The target is putative aminotransferase A from Eubacteriales: MPYQYAALEALTGPQDFNHYMVEQYCIRRDTLVERINKIPGLSCKAPRGTFYSFVNIKGTHKTSDEFAHDLLDKKQVVVVPGTAFGPGGEGYIRISYATSLEQIQKGMDLIEEYVKEYCK

The starting minibinder is: QKELKIRFFRKFLRIIRKFRKAKSEEEKRRILLELVREMAEFFRKTGSDFDFDFDFLLKEIESSDDTEAVLAALADLFDQYLGFNFILQ

Structure prediction before any mutation:
Amino acid sequence: MPYQYAALEALTGPQDFNHYMVEQYCIRRDTLVERINKIPGLSCKAPRGTFYSFVNIKGTHKTSDEFAHDLLDKKQVVVVPGTAFGPGGEGYIRISYATSLEQIQKGMDLIEEYVKEYCK
Amino acid sequence: QKELKIRFFRKFLRIIRKFRKAKSEEEKRRILLELVREMAEFFRKTGSDFDFDFDFLLKEIESSDDTEAVLAALADLFDQYLGFNFILQ
Repeated sequence: MPYQYAALEALTGPQDFNHYMVEQYCIRRDTLVERINKIPGLSCKAPRGTFYSFVNIKGTHKTSDEFAHDLLDKKQVVVVPGTAFGPGGEGYIRISYATSLEQIQKGMDLIEEYVKEYCK
Repeated sequence: QKELKIRFFRKFLRIIRKFRKAKSEEEKRRILLELVREMAEFFRKTGSDFDFDFDFLLKEIESSDDTEAVLAALADLFDQYLGFNFILQ
């Protein structure tokens, strides 16, 4: 990775700001995990110290490639197929939650619709 | 701009598919070079302030012994660009 984004190191502000940022991270993480685990065919574990989650999609009977392509085409939601990170990533997608809680909820609504409409 | 994003992301997904079907490290390197060129073109067309040395990346890919690590790093870079807007309204 030749580019380092220095914004993360700029989070050395007042104690209240740091506590707020940690709390927002936890809320977004927990929301994504809770929503995913309620969608039939999908599951995930709470990630540790990262801004993304690997979501098991094996219960949808779609490959990582199929799921990612269909989701983009049908719902205009972008996820990274787990196979971008190795052949062992088959059966998974990666979802970033480095976005607002509102966008996370909207994305989960769209993913849920996709699974209901296009996956058994 | 939405159409440009959709076209790029569709190409990105197709490139991952090609990479997984590739039979040799040389074929994998060629596919990664294609991805970097597509990323550079996408950032140029979208007017991004993202200052990134794509020429350096092209050189690193040509000499890389670990194409898996390169793909993962490019996927991470792609996700950093998207990571604040995963819904393409």

All structures here are models, so every effect on binding is predicted rather than measured.

Is combining Phe43Leu, Phe86Leu and Gln89Asn likely to harm binding? In the binder's tail loop, Phe86 rests on target Val77, Thr99 and Gly107, and Gln89 grazes target Lys106. Phe43, in helix 2, has no steady contact.

No, it is likely neutral, and the starting design remains the parent. Leu86 loses Thr99 and a backbone hydrogen bond to target Val78 but still covers Val77 and Gly107, suggesting that an aromatic ring is optional.

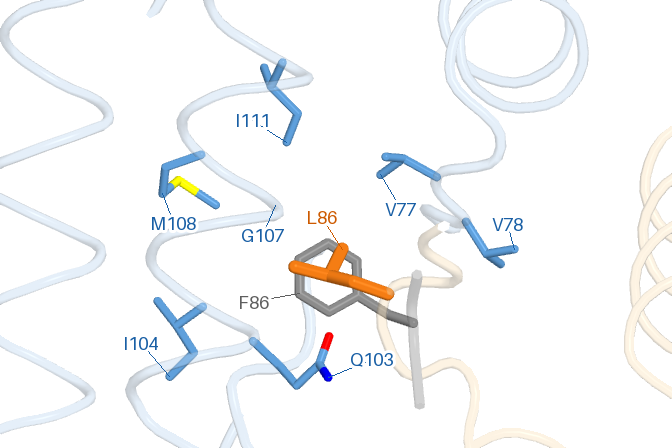
Phe86Leu near target Val77, Val78 and Gly107, with the old side chain gray, the new one orange and target residues blue. In every panel, a dashed line is a polar contact in that particular model; the text follows the consensus of the predictions, so the two can differ.

Would Val70Ala, Leu71Met, Phe84Gly and Phe86Leu disrupt binding? In helix 4, Val70 has no steady contact and Leu71 touches target Ala84. In the tail, Phe84 meets target Ala98 and Thr99, while Phe86 sits as before.

No, predicted binding improves, and this variant becomes the parent. Met71 retains Ala84, Leu86 keeps the Val78 backbone bond, and Gly84 bonds to Ala98's backbone. Glycine's flexibility may help the tail settle, though no single substitution can take the credit.

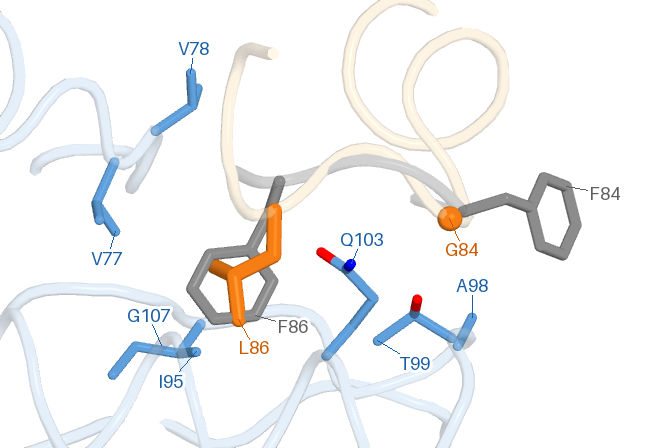
Phe86Leu and Phe84Gly near target Val77, Val78, Ala98 and Thr99.

Briefly: Arg10Ser, Ile16Met, Leu86Phe and Ile87Leu, and binding? In helix 1, Arg10 forms a salt bridge with target Asp73, and Ile16 touches target Pro81 and Ala84. Leu86 covers target Val77 and Gly107, and Ile87 lies against target Lys106, Gly107 and Leu110.

They sharply impair predicted binding. Ser10 is too short to reach Asp73, Met16 leaves Pro81, and Leu87 leaves Leu110. Phe86 preserves leucine's contacts, so the other losses seem likelier causes.

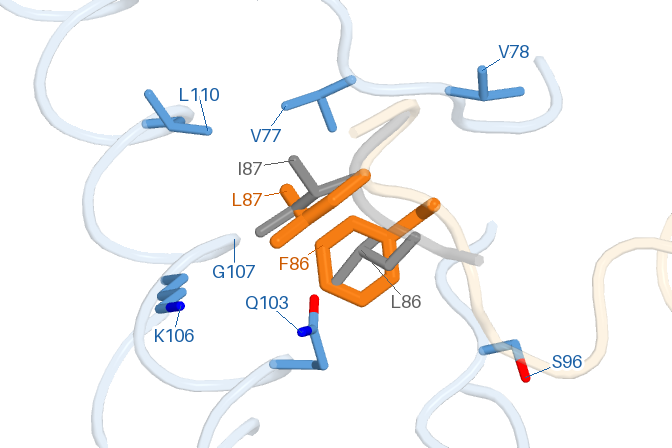
Leu86Phe and Ile87Leu near target Val77, Lys106, Gly107 and Leu110.

Do Arg17Asp, Leu86Ala and Ile87Leu raise, lower or preserve binding? Arg17, in helix 1, makes a salt bridge with target Asp65 and a hydrogen bond to target His69. Leu86 and Ile87 both meet the target helix around Gly107.

They lower it in the prediction. Asp17 puts a negative charge beside Asp65, probably turning attraction into repulsion. Tiny Ala86 only brushes target Val78, and Leu87 shifts there too, abandoning the helix.

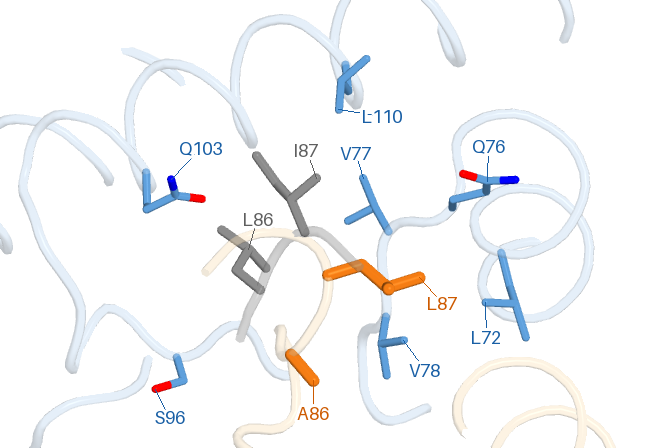
Ile87Leu and Leu86Ala near target Val77, Val78 and Leu110.

Are Phe9Trp, Asp79Asn and Leu86Lys likely to be harmful? Phe9, in helix 1, sits on target Leu72 and Val78. Asp79, in helix 4, pairs with target Arg94, and Leu86 covers target Val77 and Gly107.

Yes, likely very harmful. Trp9 keeps the same partners, but uncharged Asn79 loses the salt bridge. Lys86 retains only the Val78 backbone bond, perhaps because a charged side chain suits this nonpolar patch poorly.

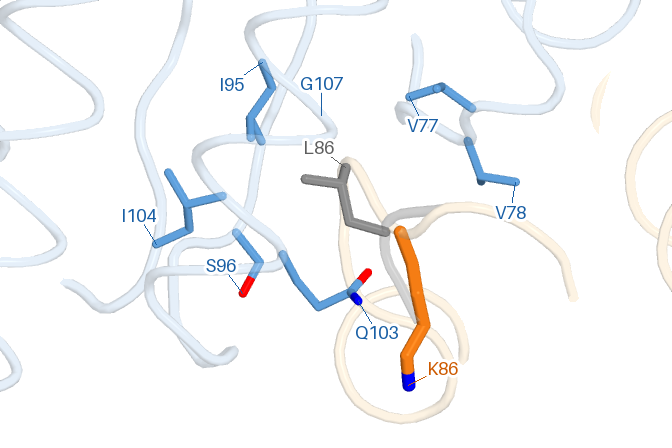
Leu86Lys near target Val77, Val78 and Gly107.

Would Glu68Asp, Asp79Met and Leu86Pro disrupt binding? Glu68, in helix 4, skims target Gly86 and Pro87. Asp79 holds target Arg94, and Leu86 holds the Val77 patch.

Yes, modeled binding is weaker. Asp68 has no steady contact, and Pro86 keeps its backbone bond but leaves the patch. Met79 spreads over target Tyr52, Val80 and the strand from Arg94 to Ser96, yet this apparently cannot offset the lost salt bridge and tail packing.

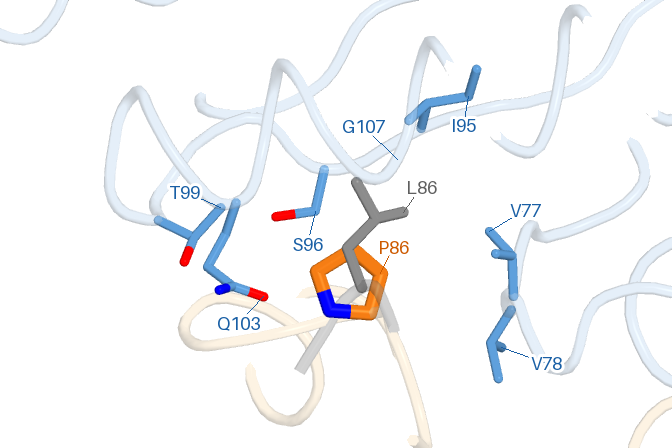
Leu86Pro near target Val77, Val78 and Gly107.

What about Lys2Gln, Ile6Tyr, Arg14Gln and Leu88Arg? In helix 1, Lys2 hydrogen-bonds to target Gln76, Ile6 grazes target Leu72 and Gln76, and Arg14 grazes target His69. In the tail, Leu88 bonds to Gln76's backbone and touches target Val78.

They have little predicted effect, and the parent stays. Both Gln76 bonds disappear, but Tyr6 packs against Leu72 and hydrogen-bonds to target Asp73. Gains and losses may cancel.

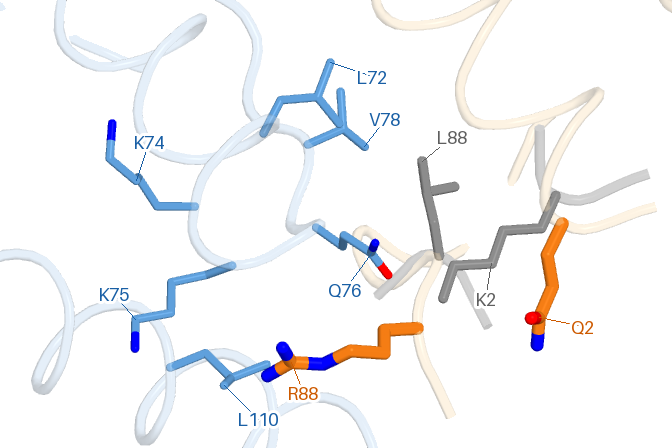
Leu88Arg and Lys2Gln near target Leu72, Gln76 and Val78.

Do Arg10His, Leu13Phe, Ala72Ser and Leu88Asp raise, lower or preserve binding? Arg10 pairs with target Asp73, and Leu13, in helix 1, nestles among target Ala68, His69 and Pro81. Ala72, in helix 4, touches target Phe85, while Leu88 meets target Gln76 and Val78.

They roughly preserve predicted binding, leaving the parent in place. His10 hydrogen-bonds to Asp73 and His69, and the larger Phe13 also reaches target Leu72 and Val79. That may compensate for Ser72's fainter contact and Asp88's detachment.

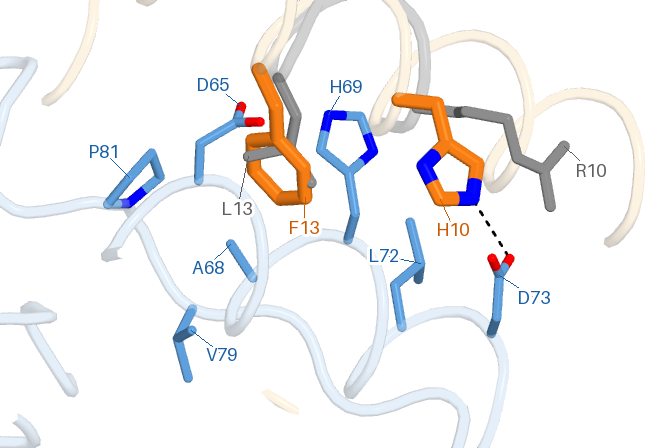
Leu13Phe and Arg10His near target Ala68, His69, Asp73 and Pro81.

Are Ile6His, Arg17Gln, Leu86Ile and Leu88Asp likely to hurt binding? Ile6 skims target Leu72 and Gln76, and Arg17 grips target Asp65 and His69. Leu86 and Leu88 fasten the tail along target Gln76 to Val78.

Yes, the predicted damage is large. His6 packs more closely, but Gln17 keeps only Asp65, with no charge pairing. Ile86 barely reaches the target, possibly because its branch near the backbone fits poorly. Asp88 loses Val78, but it appeared in the previous, neutral variant, making positions 17 and 86 stronger suspects.

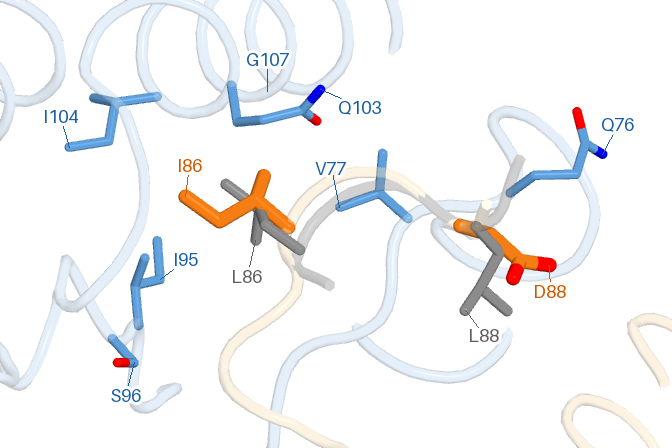
Leu86Ile and Leu88Asp near target Gln76, Val77 and Gly107.

Would Leu13Glu, Ala75Tyr, Asp79Glu and Gly84Tyr disrupt binding? Leu13 sits among target Ala68, His69 and Pro81, and Ala75, in helix 4, touches target Phe85. Asp79 pairs with target Arg94, and Gly84 bonds to target Ala98.

Yes, predicted binding is severely disrupted. The model cannot place the binder reliably, so the new contacts are unknown. Burying a charge at 13 or crowding Phe85 with tyrosine are plausible causes.

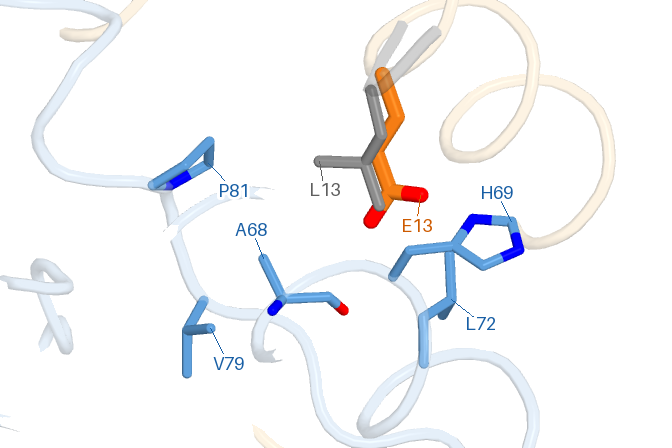
Leu13Glu near target Ala68, His69 and Pro81.

Briefly: how do Arg10His, Asp79Pro, Ile87Val and Leu88Gln affect binding? Arg10 and Asp79 form salt bridges with target Asp73 and Arg94, respectively. Ile87 touches target Lys106, Gly107 and Leu110, and Leu88 meets target Gln76 and Val78.

They greatly impair it in the model. His10 still bonds to Asp73, and Val87 and Gln88 keep most of the old contacts. Pro79 is the likeliest cause, since it gives up the salt bridge and may distort helix 4.

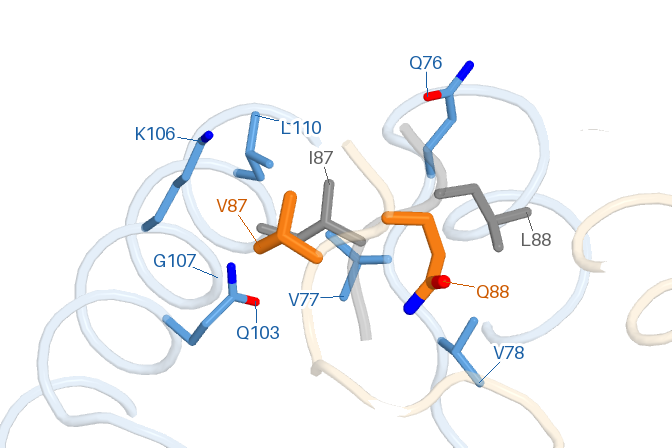
Ile87Val and Leu88Gln near target Gln76, Val78, Lys106 and Leu110.

Do Lys2Tyr, Met71Leu and Gly84Gln raise, lower or preserve binding? Lys2 hydrogen-bonds to target Gln76, Met71 touches target Ala84, and Gly84 bonds to target Ala98.

They are expected to preserve it, and the parent is unchanged. Tyr2 leans on Gln76, Leu71 keeps Ala84, and Gln84 just brushes Ala98. Neither methionine at 71 nor glycine at 84 seems essential.

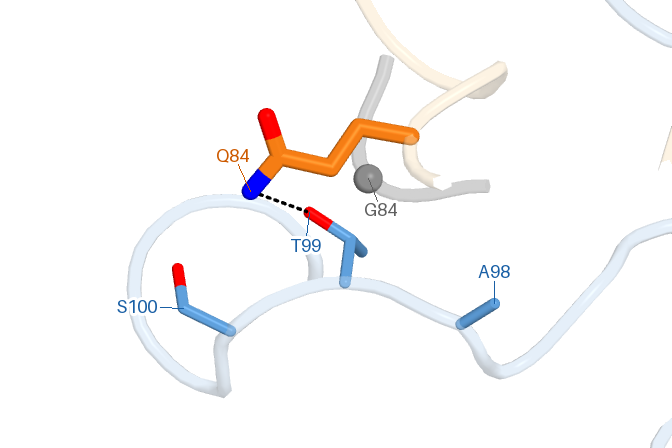
Gly84Gln near target Ala98, Thr99 and Ser100.

Are Arg14Asn, Tyr81Met and Ile87Val likely to harm binding? Arg14 grazes target His69, and Tyr81, in helix 4, has no steady contact. Ile87 rests on target Lys106, Gly107 and Leu110.

No, they are likely beneficial, and this variant becomes the parent. Asn14 hydrogen-bonds to His69, while Met81 stays off the target. Val87 keeps Lys106 and Leu110, its backbone bonds to target Gln103, and neighboring Leu86 gains target Ile95. A shorter polar residue and a better-seated tail may both help, though Val87 also appeared in a much poorer variant.

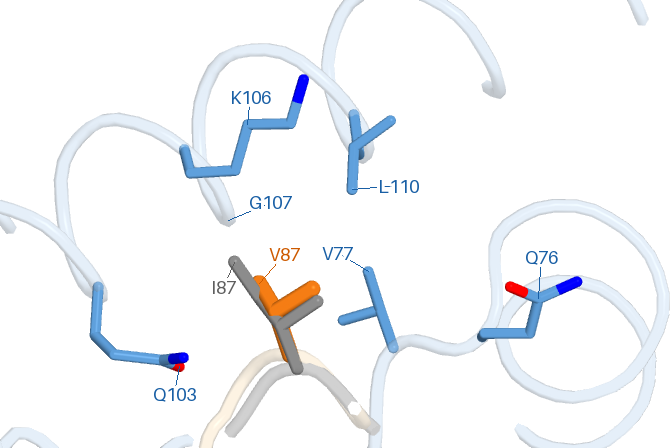
Ile87Val near target Gln103, Lys106 and Leu110.

Would Lys2Glu, Glu68Ser and Leu88Tyr disrupt binding? Lys2 bonds to target Gln76, Glu68 skims target Gly86 and Pro87, and Leu88 meets target Gln76 and Val78.

Yes, predicted binding weakens. Tyr88 keeps leucine's contacts, while Glu2 and Ser68 have no steady ones. An earlier variant lost the Lys2 bond without apparent cost, so the contacts do not clearly explain this drop.

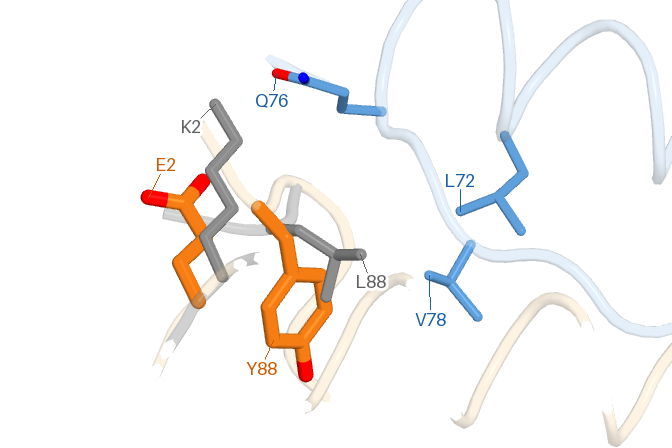
Leu88Tyr and Lys2Glu near target Leu72, Gln76 and Val78.

What about Arg10Ile, Leu82Tyr and Leu86Phe? Arg10 pairs with target Asp73, and Leu82, in helix 4, grazes target Val78. Leu86 covers target Val77, Ile95 and Gly107, with backbone bonds to Val78 and Gln103.

They impair predicted binding. Nonpolar Ile10 cannot engage Asp73, and Tyr82 has no steady contact. Phe86 retains the packing, but both tail bonds to Gln103 disappear. The missing polar interactions probably contribute.

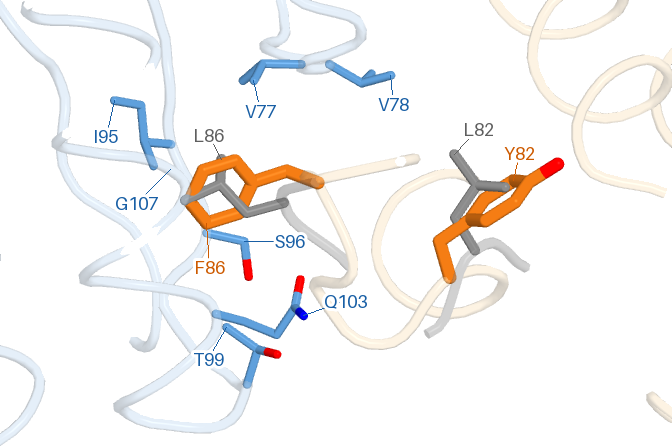
Leu86Phe and Leu82Tyr near target Val77, Val78, Ile95 and Gln103.

Do Leu13Met, Asn14Pro, Arg17Thr and Gly84Val raise, lower or preserve binding? Leu13 sits among target Ala68, His69, Leu72 and Pro81. Asn14 and Arg17 both bond to His69, Arg17 also pairs with target Asp65, and Gly84 skims the target around Ala98.

They lower predicted binding steeply, and no dependable bound structure emerges. Proline may break helix 1 in the middle of its binding face, and threonine cannot replace arginine's charge or reach.

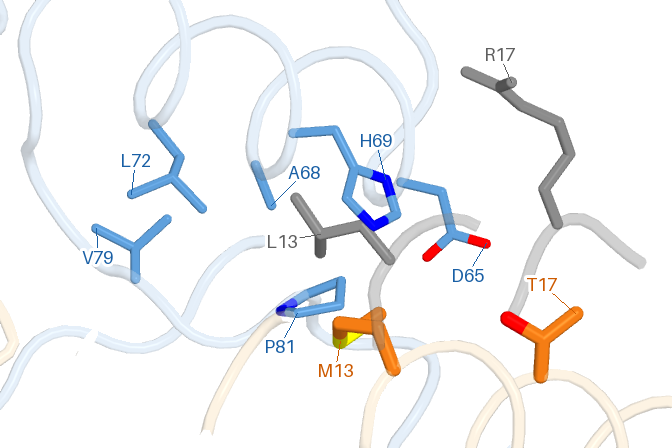
Leu13Met and Arg17Thr near target Asp65, His69, Leu72 and Pro81.

The best design overall adds Arg14Asn, Tyr81Met and Ile87Val to Val70Ala, Leu71Met, Phe84Gly and Phe86Leu. It has a confidently modeled interface and is predicted to bind better than the starting design.

Its sequence is: QKELKIRFFRKFLNIIRKFRKAKSEEEKRRILLELVREMAEFFRKTGSDFDFDFDFLLKEIESSDDTEAAMAALADLFDQMLGGNLVLQ

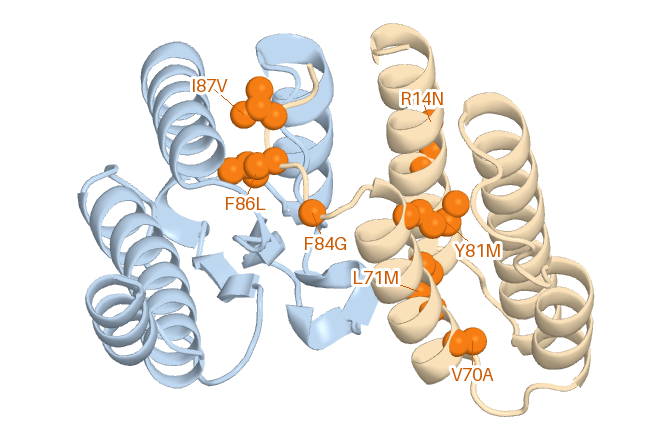
The final complex, with the target pale blue, the binder pale orange and side chains that differ from the start as orange spheres.

For this target, the predictions favor a hydrophobic center bordered by complementary charges. On binder helix 1, Phe9, Leu13 and Ile16 cover the surface around target Leu72, Val78 and Pro81, with apparent room for phenylalanine at 13. Arg17 pairs with target Asp65, and Asn14 bonds to target His69. Position 10 seems to need a hydrogen-bond donor that reaches target Asp73, such as arginine or possibly histidine.

On helix 4, the models keep small alanines at 72 and 75 against target Phe85, and aspartates at 76 and 79 beside target Arg94. In the tail, they favor leucine or phenylalanine at 86 and a compact hydrophobic residue such as valine at 87, with backbone bonds to target Gln76, Val78 and Gln103.

Because substitutions came in groups, individual preferences remain inferences. Still, the predictions argue against replacing Arg17 or Asp79, putting charge at 13 or 86, shrinking 86, and placing proline in either binding helix.